User: The target is endoribonuclease L-PSP from Actinomycetes.

Target sequence: MEERIGYSRAVRVDSTLYVSGTATVDTDGKVVGQDTYEQAQYAFEKVDAVLGQAGYTRADAVMVRIYLADGADFEQAMQAYSEAYGAAKPAISVLNVLPFGLPGMLLEVELTAVRDDRGAERA

Starting antibody Fv: VH: QVQLVQSGAEVKKPGASVKVSCKAFGYTFPLYFMHWVRQAPGQGLEWVGWIFPGEGITNYAQKFQGRVTMTRDTSISTAYMELSRLRSDDTAVYYCARDGFLNPAFEIWGQGTMVTVSS VL: DIQMTQSPSSVSASVGDRVTIACRASESVRSYLNWYQQRPGKAPQLLIYAASYLHSGVPSRFSGSGSGTDFTLTINSLQPEDFATYYCQQTGRYPFTFGGGTKLEIK

Backbone model:
């Protein structure tokens, strides 16, 4: 996909890392997770792996965007989010979207991280 | 019961390679990072790296880059760590450890695999 | 790399004592700090995650506190089974790093 349509998994500009929308599918194109919570867990772990390869952690997250398909359980998504990012306390947007192209896919996650924001204010 | 079971002790000569296995039980293997940590005799703990089994993606401490390879086989819920070009200061107990989904913490540890490198 | 410094490196104490172990990070790790117990010949076991949260099954005599760079593990009313080596670990920045350990011995 990345080579076919020309996009990167993540792009770093100075201290800022932009992580592309991350779907709940494995390398075989299958949806991973039986419910919204498990799918969210998988998506956040995929993002965490991308962060790690770039030298970032969840602690560096400053903005998380969560896109929920119709049929997703909002409370399950927020539970997984709170568990993964509650300590980092990034800015967050949660948006309802039209169904993704894969049956059973309930959410996608986008994230921005900044490595040297230790003095950043949290409202 | 959630547990990690590692392969048995290994004795190797300098310059050889070793491959340690870690079989996971009682949880959904692809959803959790697997870390490797070593401990030389009488010493502290040292993080080697991780693999995310769902994607096969890895991250190694710079000290081990170029000598360590972490892989997995999801069909048998097993992670592997191979360390090449062994030297005597690689003698250690090697642990696999699963982190939690909450703030990264190593919640479940394997029993450890002693790797002895001697001429 | 974030250096994790534990003090003291060893401590002798009696059953019933209150023991504190300090851990200092060379840079802020916010609350991304864990504590482990390792008994001789055994794998480490998680005690505290996220600086202050008690892992399931860990006795309430263990507690953790701190944020940023300065952290403390406290054991209230020391028991015979608490003689072990204790390690802090930061997970705020790669590579993940451990403190050098604190060996707790019975007096």
């Amino acid at each position: 996909m990345e080579e076919r349509i020309g996009y990167s998994r993540a792009v770093r500009v100075d201290s800022t890392l932009y992580v592309s929308g991350t779907a709940t599918v494995d390398t075989d194109g299958k949806v991973v997770g039986q419910d919204t919570y498990e799918q969210a867990q998988y998506a956040f772990e995929k993002v965490d792996a991308v962060l790690g390869q770039a030298g970032y952690t969840r602690a560096d997250a400053v903005m998380v965007r969560i896109y929920l398909a119709d049929g997703a359980d909002f409370e399950q998504a927020m539970q997984a989010y709170s568990e993964a990012y509650g300590a980092a306390k990034p800015a967050i947007s949660v948006l309802n979207v039209l169904p993704f192209g894969l049956p059973g896919m309930l959410l996608e996650v986008e994230l921005t991280a900044v490595r040297d924001d230790r003095g950043a204010e949290r409202a | 019961q959630v547990q990690l079971v590692q392969s048995g002790a290994e004795v190797k000569k300098p310059g050889a390679s070793v491959k340690v296995s870690c079989k996971a039980f009682g949880y959904t293997f692809p959803l959790y990072f697997m870390h490797w940590v070593r401990q030389a005799p009488g010493q502290g703990l040292e993080w080697v790296g991780w693999i995310f089994p769902g994607e096969g993606i890895t991250n190694y401490a710079q000290k081990f880059q170029g000598r360590v390879t972490m892989t997995r086989d999801t069909s048998i819920s097993t992670a592997y760590m191979e360390l090449s070009r062994l030297r005597s200061d690689d003698t250690a107990v090697y642990y696999c450890a699963r982190d939690g989904f909450l703030n990264p913490a190593f919640e479940i540890w394997g029993q450890g695999t002693m790797v002895t490198v001697s001429s | 790399d974030i250096q994790m410094t534990q003090s003291p490196s060893s401590v002798s104490a009696s059953v019933g004592d209150r023991v504190t172990i300090a851990c200092r990070a060379s840079e802020s790790v916010r609350s991304y700090l864990n504590w482990y117990q390792q008994r001789p010949g055994k794998a480490p076991q998680l005690l505290i995650y996220a600086a202050s949260y008690l892992h399931s099954g860990v006795p309430s005599r263990f507690s953790g506190s701190g944020s940023g760079t300065d952290f403390t593990l406290t054991i209230n009313s020391l028991q015979p089974e608490d003689f072990a080596t204790y390690y802090c670990q930061q997970t705020g920045r790669y590579p993940f790093t451990f403190g050098g350990g604190t060996k707790l011995e019975i007096k």

Expert: All structures and binding outcomes here are computed predictions, not assay measurements.

User: Numbering each chain sequentially, with H: for heavy, L: for light and target residues unprefixed, how does H:N103Q + L:R93I + L:Y94D alter the interaction?

Expert: The predicted interaction is greatly diminished. In the parent, L:Y94 rests against G52, Y56 and T57, L:R93 hydrogen-bonds to the R115 backbone, and H:N103 only grazes the target. The variant has no reliable pose. Replacing the aromatic ring with a small acid may hurt, but no edit is isolated.

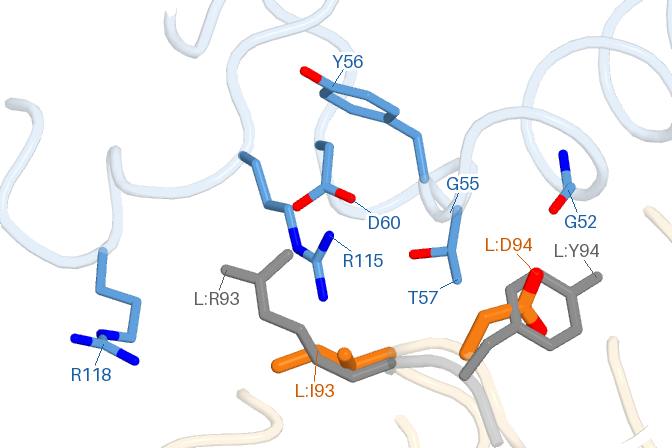
L:R93I and L:Y94D laid onto the parent's pose near G52, Y56, T57 and R115, with old side chains gray, new ones orange and target residues blue. Only one of the repeated predictions is pictured each time, with dashes for its possible hydrogen bonds; the text counts only contacts that most of the models share.

User: Is H:L31K likely to gain or lose affinity?

Expert: It is predicted to gain, and becomes the parent. Lysine keeps leucine's contact with Y42 and also reaches Q41, forming a hydrogen bond. A long chain with a polar tip apparently suits this helix, outweighing a few contacts lost elsewhere.

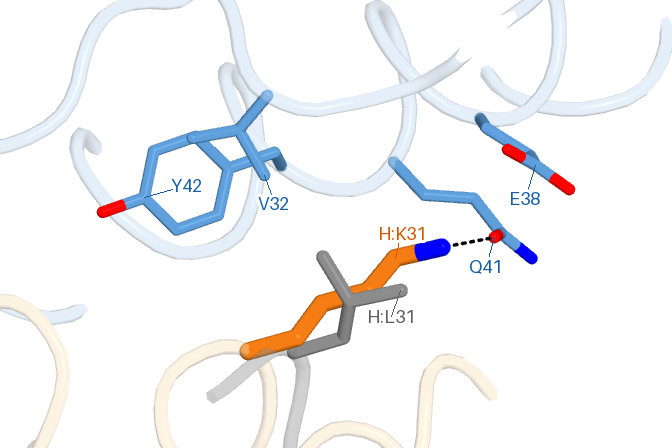
H:L31K beside Q41 and Y42.

User: Does H:I57N bind less well in the model?

Expert: No, it is expected to bind about as well, and the parent stays. Isoleucine touches A49 and Q53; asparagine gives up A49 but hydrogen-bonds to Q53, seemingly an even trade.

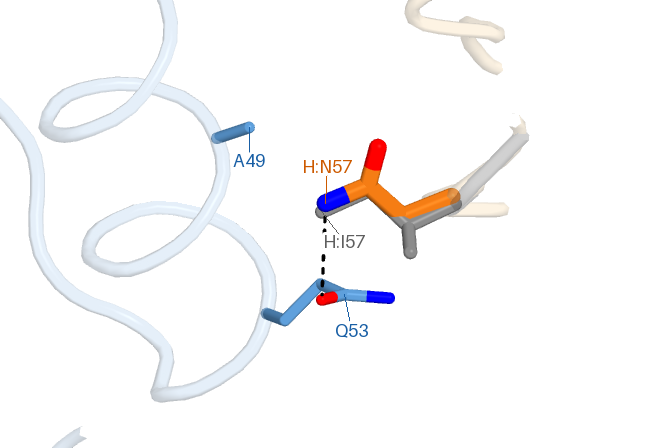
H:I57N beside A49 and Q53.

User: Is H:F52T + H:E55Q + L:S31R favourable or unfavourable?

Expert: It is predicted to be highly unfavourable. In the parent, H:F52 covers Y42, E45, K46 and A49, H:E55 forms salt bridges with R9 and K46, and L:S31 skims A87. The variant cannot be placed confidently, possibly because both the ring and the negative charge disappear.

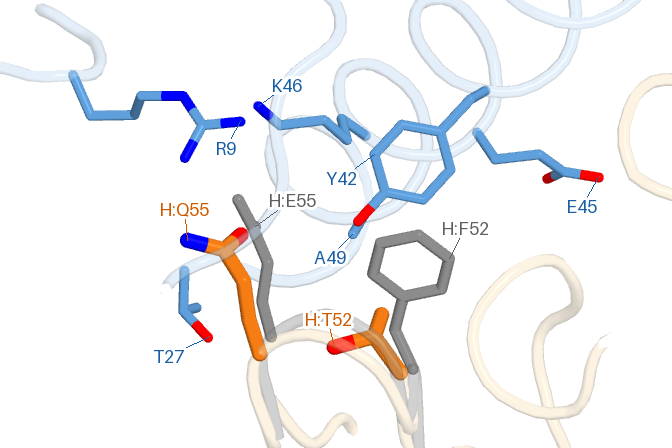
H:F52T and H:E55Q laid onto the parent's pose near R9, Y42, E45, K46 and A49.

User: Does H:F33L + H:F52R + L:G92Y strengthen predicted binding?

Expert: No, predicted binding weakens sharply. Both phenylalanines lie against the helix around E45 and A49, while the L:G92 backbone bonds to T57. Losing two rings is a plausible cause, but the new pose is uncertain and the edits cannot be separated.

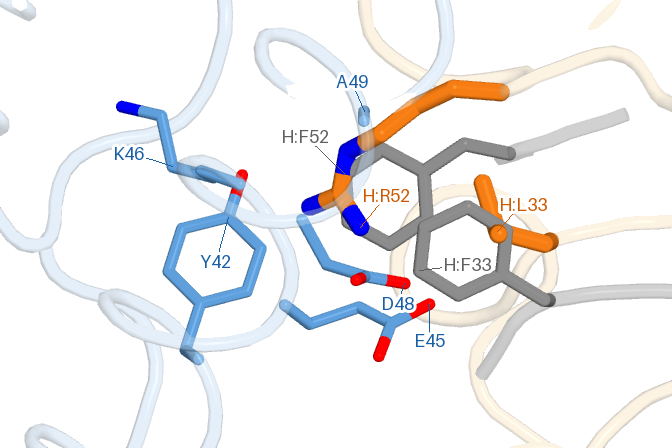
H:F33L and H:F52R near Y42, E45, K46, D48 and A49.

User: What does H:F33N alone do to the interaction?

Expert: The modelled interaction is much weaker. Phenylalanine covers E45, D48 and A49, whereas asparagine scarcely reaches the first two. This stretch of helix seems to need a broad nonpolar face, despite its acidic residues.

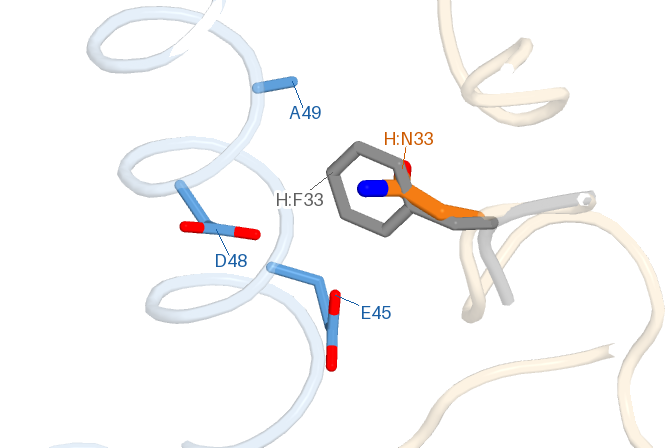
H:F33N beside E45, D48 and A49.

User: Should H:F33Y be expected to gain or lose affinity?

Expert: A large loss is expected. Tyrosine keeps all three contacts and adds hydrogen bonds to D48 and the helix backbone, so the contacts alone do not explain it. Perhaps burying the hydroxyl costs more than those bonds repay.

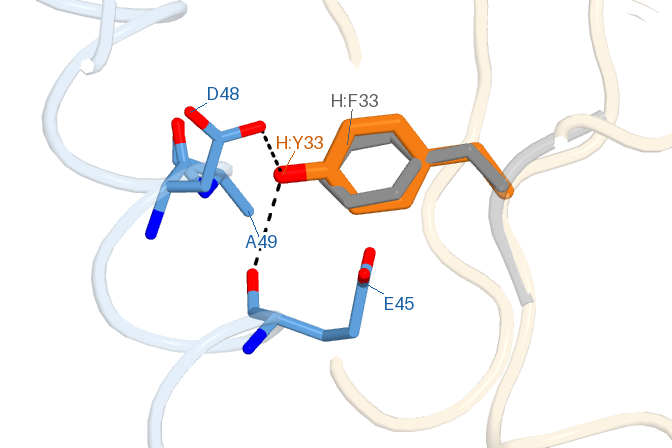
H:F33Y beside E45, D48 and A49.

User: Is H:N103L predicted to bind less well than the parent?

Expert: Yes, its computed binding is weaker. Asparagine lightly brushes R58, E83 and A87, and leucine only R58. With backbone hydrogen bonds gained elsewhere and L:Y32 losing its packing against A88, the contacts offer no clear reason.

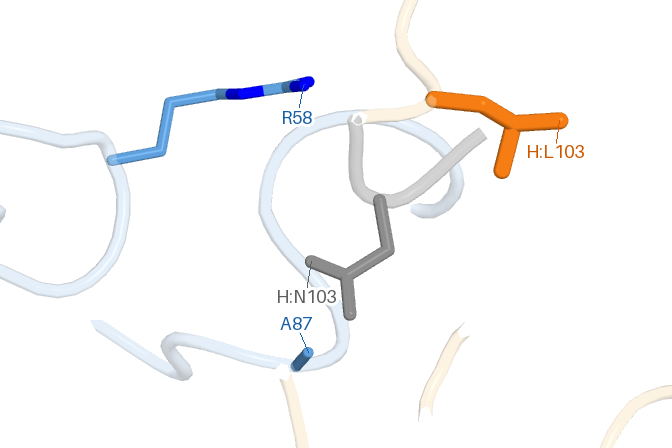
H:N103L near R58 and A87.

User: Does H:F101I + L:Y94R help or hinder?

Expert: It severely hinders predicted binding. The parent's H:F101 meets Q41 and E45, and L:Y94 lies across G52, Y56 and T57. No dependable pose emerges. Both variants that put a charge at L:94 fare badly, which suggests the tyrosine matters, though neither isolates it.

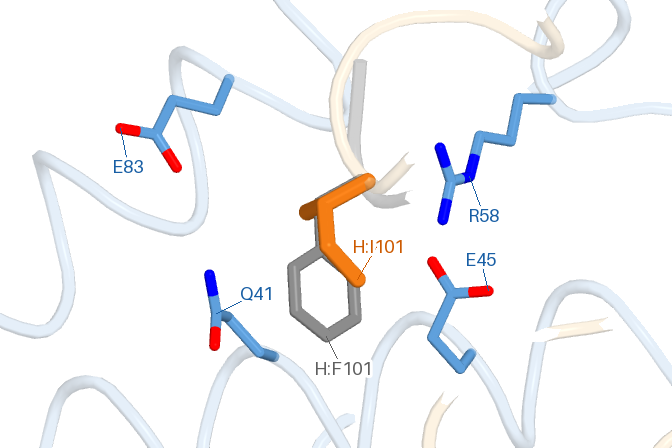
H:F101I near Q41, E45, R58 and E83.

User: Does H:F101L + L:S31T bring stronger modelled binding?

Expert: Yes, stronger binding is predicted, and both edits carry forward. H:L101 keeps Q41 and E45 but drops a backbone bond to R58, while L:T31, like serine, hardly meets A87. Neighbouring H:L102 gains contact with Q41 and F44 and a backbone bond to E45. The smaller residue may let the loop settle closer, although neither edit is tested alone.

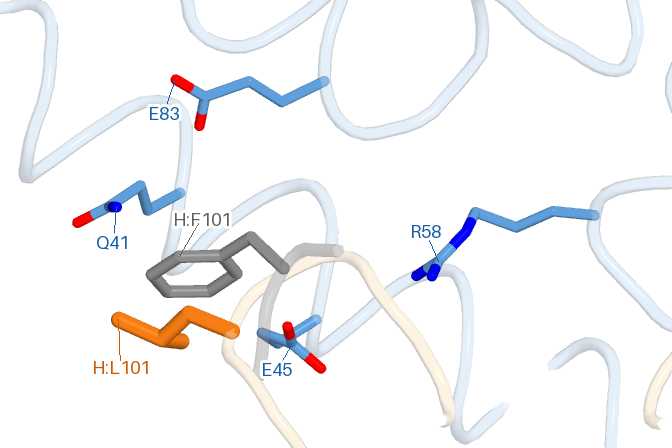
H:F101L near Q41, E45, R58 and E83.

User: How does H:F33Y + H:P104Y change the interaction?

Expert: The computed interaction is greatly diminished. H:Y104 hydrogen-bonds to D48 and the R58 backbone, where proline merely grazes R58, but H:L102 loses its new contacts. H:Y33 again bonds to the helix backbone; since that edit is harmful alone, the effect of H:P104Y is unclear.

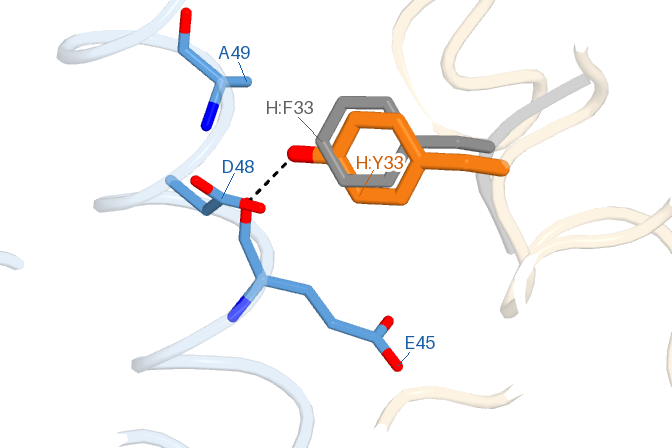
H:F33Y beside E45, D48 and A49.

User: Is affinity likely to rise or fall with H:I57L + H:F106L + L:G92S?

Expert: It is predicted to rise, making this the new parent. H:L57 adds V50 to its contacts with A49 and Q53, L:S92 keeps the backbone bond to T57, and H:106 has no stable contact before or after. L:Y94 gains G55 and L:F96 gains T57, although H:F52 leaves Y42 and H:E55 loses its K46 salt bridge. Better packing may explain the gain, but no single edit can be credited.

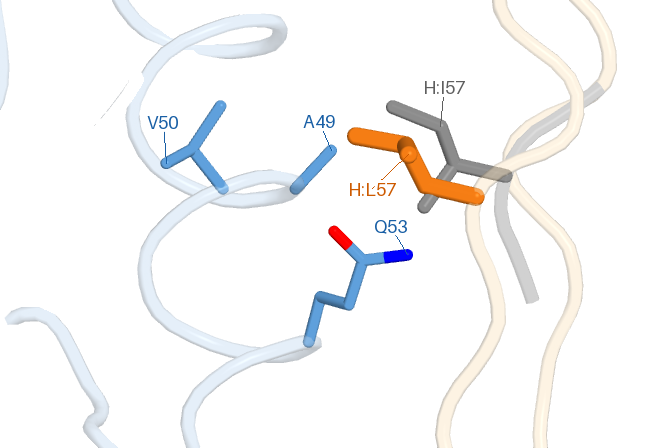
H:I57L beside A49, V50 and Q53.

User: Does H:L57I + H:G100Y + L:R30E bind less well in the model?

Expert: No, predicted binding is about equal, so the parent stays. H:I57 loses V50, L:E30 loses arginine's bonds to the A59 and A88 backbones, and H:Y100, like glycine, only skims E45. Regained contacts, including the H:E55 salt bridge to K46, may compensate.

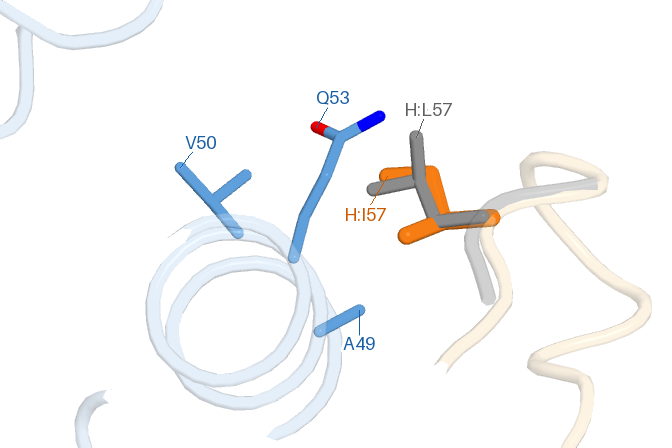
H:L57I beside A49, V50 and Q53.

User: Is H:G54S favourable or unfavourable?

Expert: Neither; it is predicted to be neutral and is not kept. Serine turns a glancing contact with Y42 into packing and a hydrogen bond, but H:K31 loses Y42, so the changes may cancel.

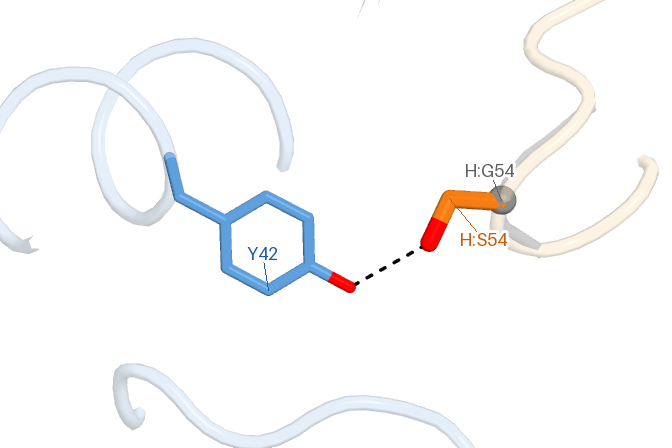
H:G54S beside Y42.

User: Does L:Y32R + L:R93K give stronger predicted binding?

Expert: No, it is modelled as far weaker. L:R32 keeps A59 but loses tyrosine's contact with A87 and its bond to the A88 backbone. L:K93 loses arginine's bond to the D116 backbone. Either edit could loosen the light chain's hold.

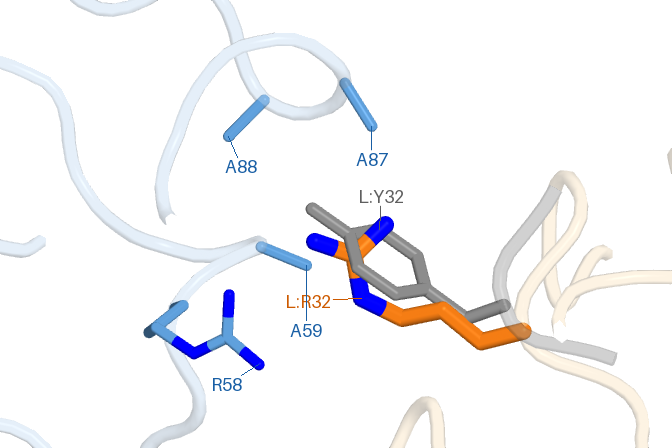
L:Y32R near R58, A59, A87 and A88.

User: How does H:E55W + H:L57V affect the interaction?

Expert: The predicted interaction is diminished. Tryptophan keeps K46 and reaches A49 and V50, but forfeits the R9 salt bridge, while the shorter valine retains only Q53. The ring seems merely to replace leucine's packing at the cost of a charge pair.

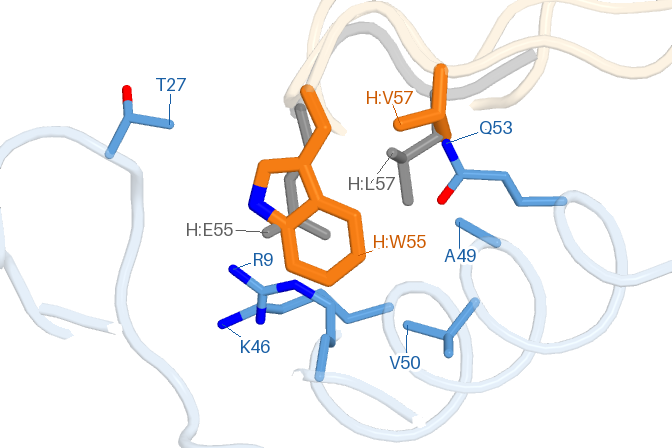
H:E55W and H:L57V near R9, K46, A49, V50 and Q53.

User: Is H:L57Y + L:Y32V likely to gain or lose affinity?

Expert: It is expected to lose a great deal. H:Y57 retains A49, V50 and Q53, but L:V32 loses the contacts with A59, A87 and A88. That points toward the missing light-chain tyrosine, though H:E55 also switches its salt bridge from R9 to K46 and neither edit is isolated.

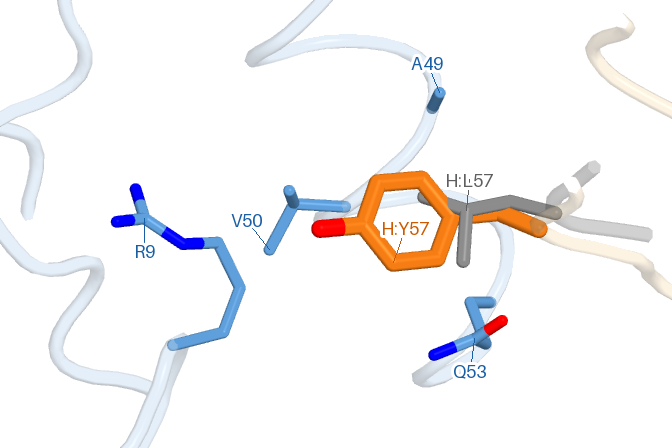
H:L57Y near R9, A49, V50 and Q53.

User: Which design is best overall?

Expert: The one carrying H:L31K + H:I57L + H:F101L + H:F106L + L:S31T + L:G92S. It is predicted to bind far better than the start, with a confidently modelled interface.

Final sequence: VH: QVQLVQSGAEVKKPGASVKVSCKAFGYTFPKYFMHWVRQAPGQGLEWVGWIFPGEGLTNYAQKFQGRVTMTRDTSISTAYMELSRLRSDDTAVYYCARDGLLNPALEIWGQGTMVTVSS VL: DIQMTQSPSSVSASVGDRVTIACRASESVRTYLNWYQQRPGKAPQLLIYAASYLHSGVPSRFSGSGSGTDFTLTINSLQPEDFATYYCQQTSRYPFTFGGGTKLEIK

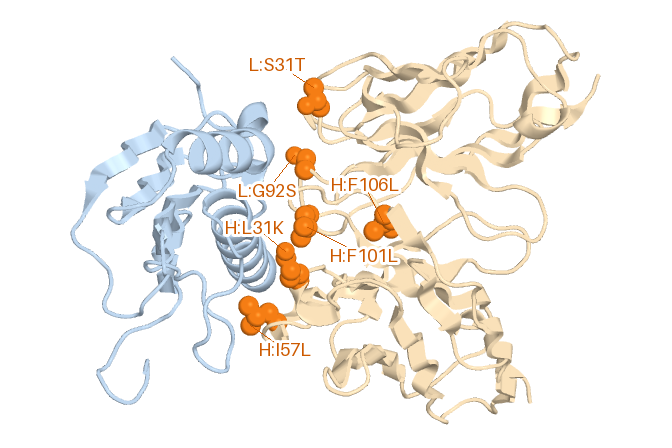
The final complex, with the target pale blue, the binder pale orange and side chains that differ from the start as orange spheres.

User: What does this target want from a binder?

Expert: The predictions favour nonpolar cover along the helix from Q41 to Q53, supplied by rings at H:F33, H:W50 and H:F52 and leucines at H:57, H:101 and H:102. The last also reaches A80, E83 and A84. Phenylalanine at H:33 has the clearest support, whereas H:57 tolerates asparagine. Around this core, they favour lysine at H:31 near Y42 and probably an acid at H:55 facing R9.

On the light chain, they favour keeping L:Y32 against A59 and A87, L:Y94 against G52 and the following loop, and a small residue at L:92 whose backbone bonds to T57, though this evidence comes from combined edits.

They argue against asparagine or tyrosine at H:33, leucine at H:103 and, less certainly, removing the rings at H:52, L:32 or L:94. Extra hydrogen bonds alone are no reliable route to better predicted binding.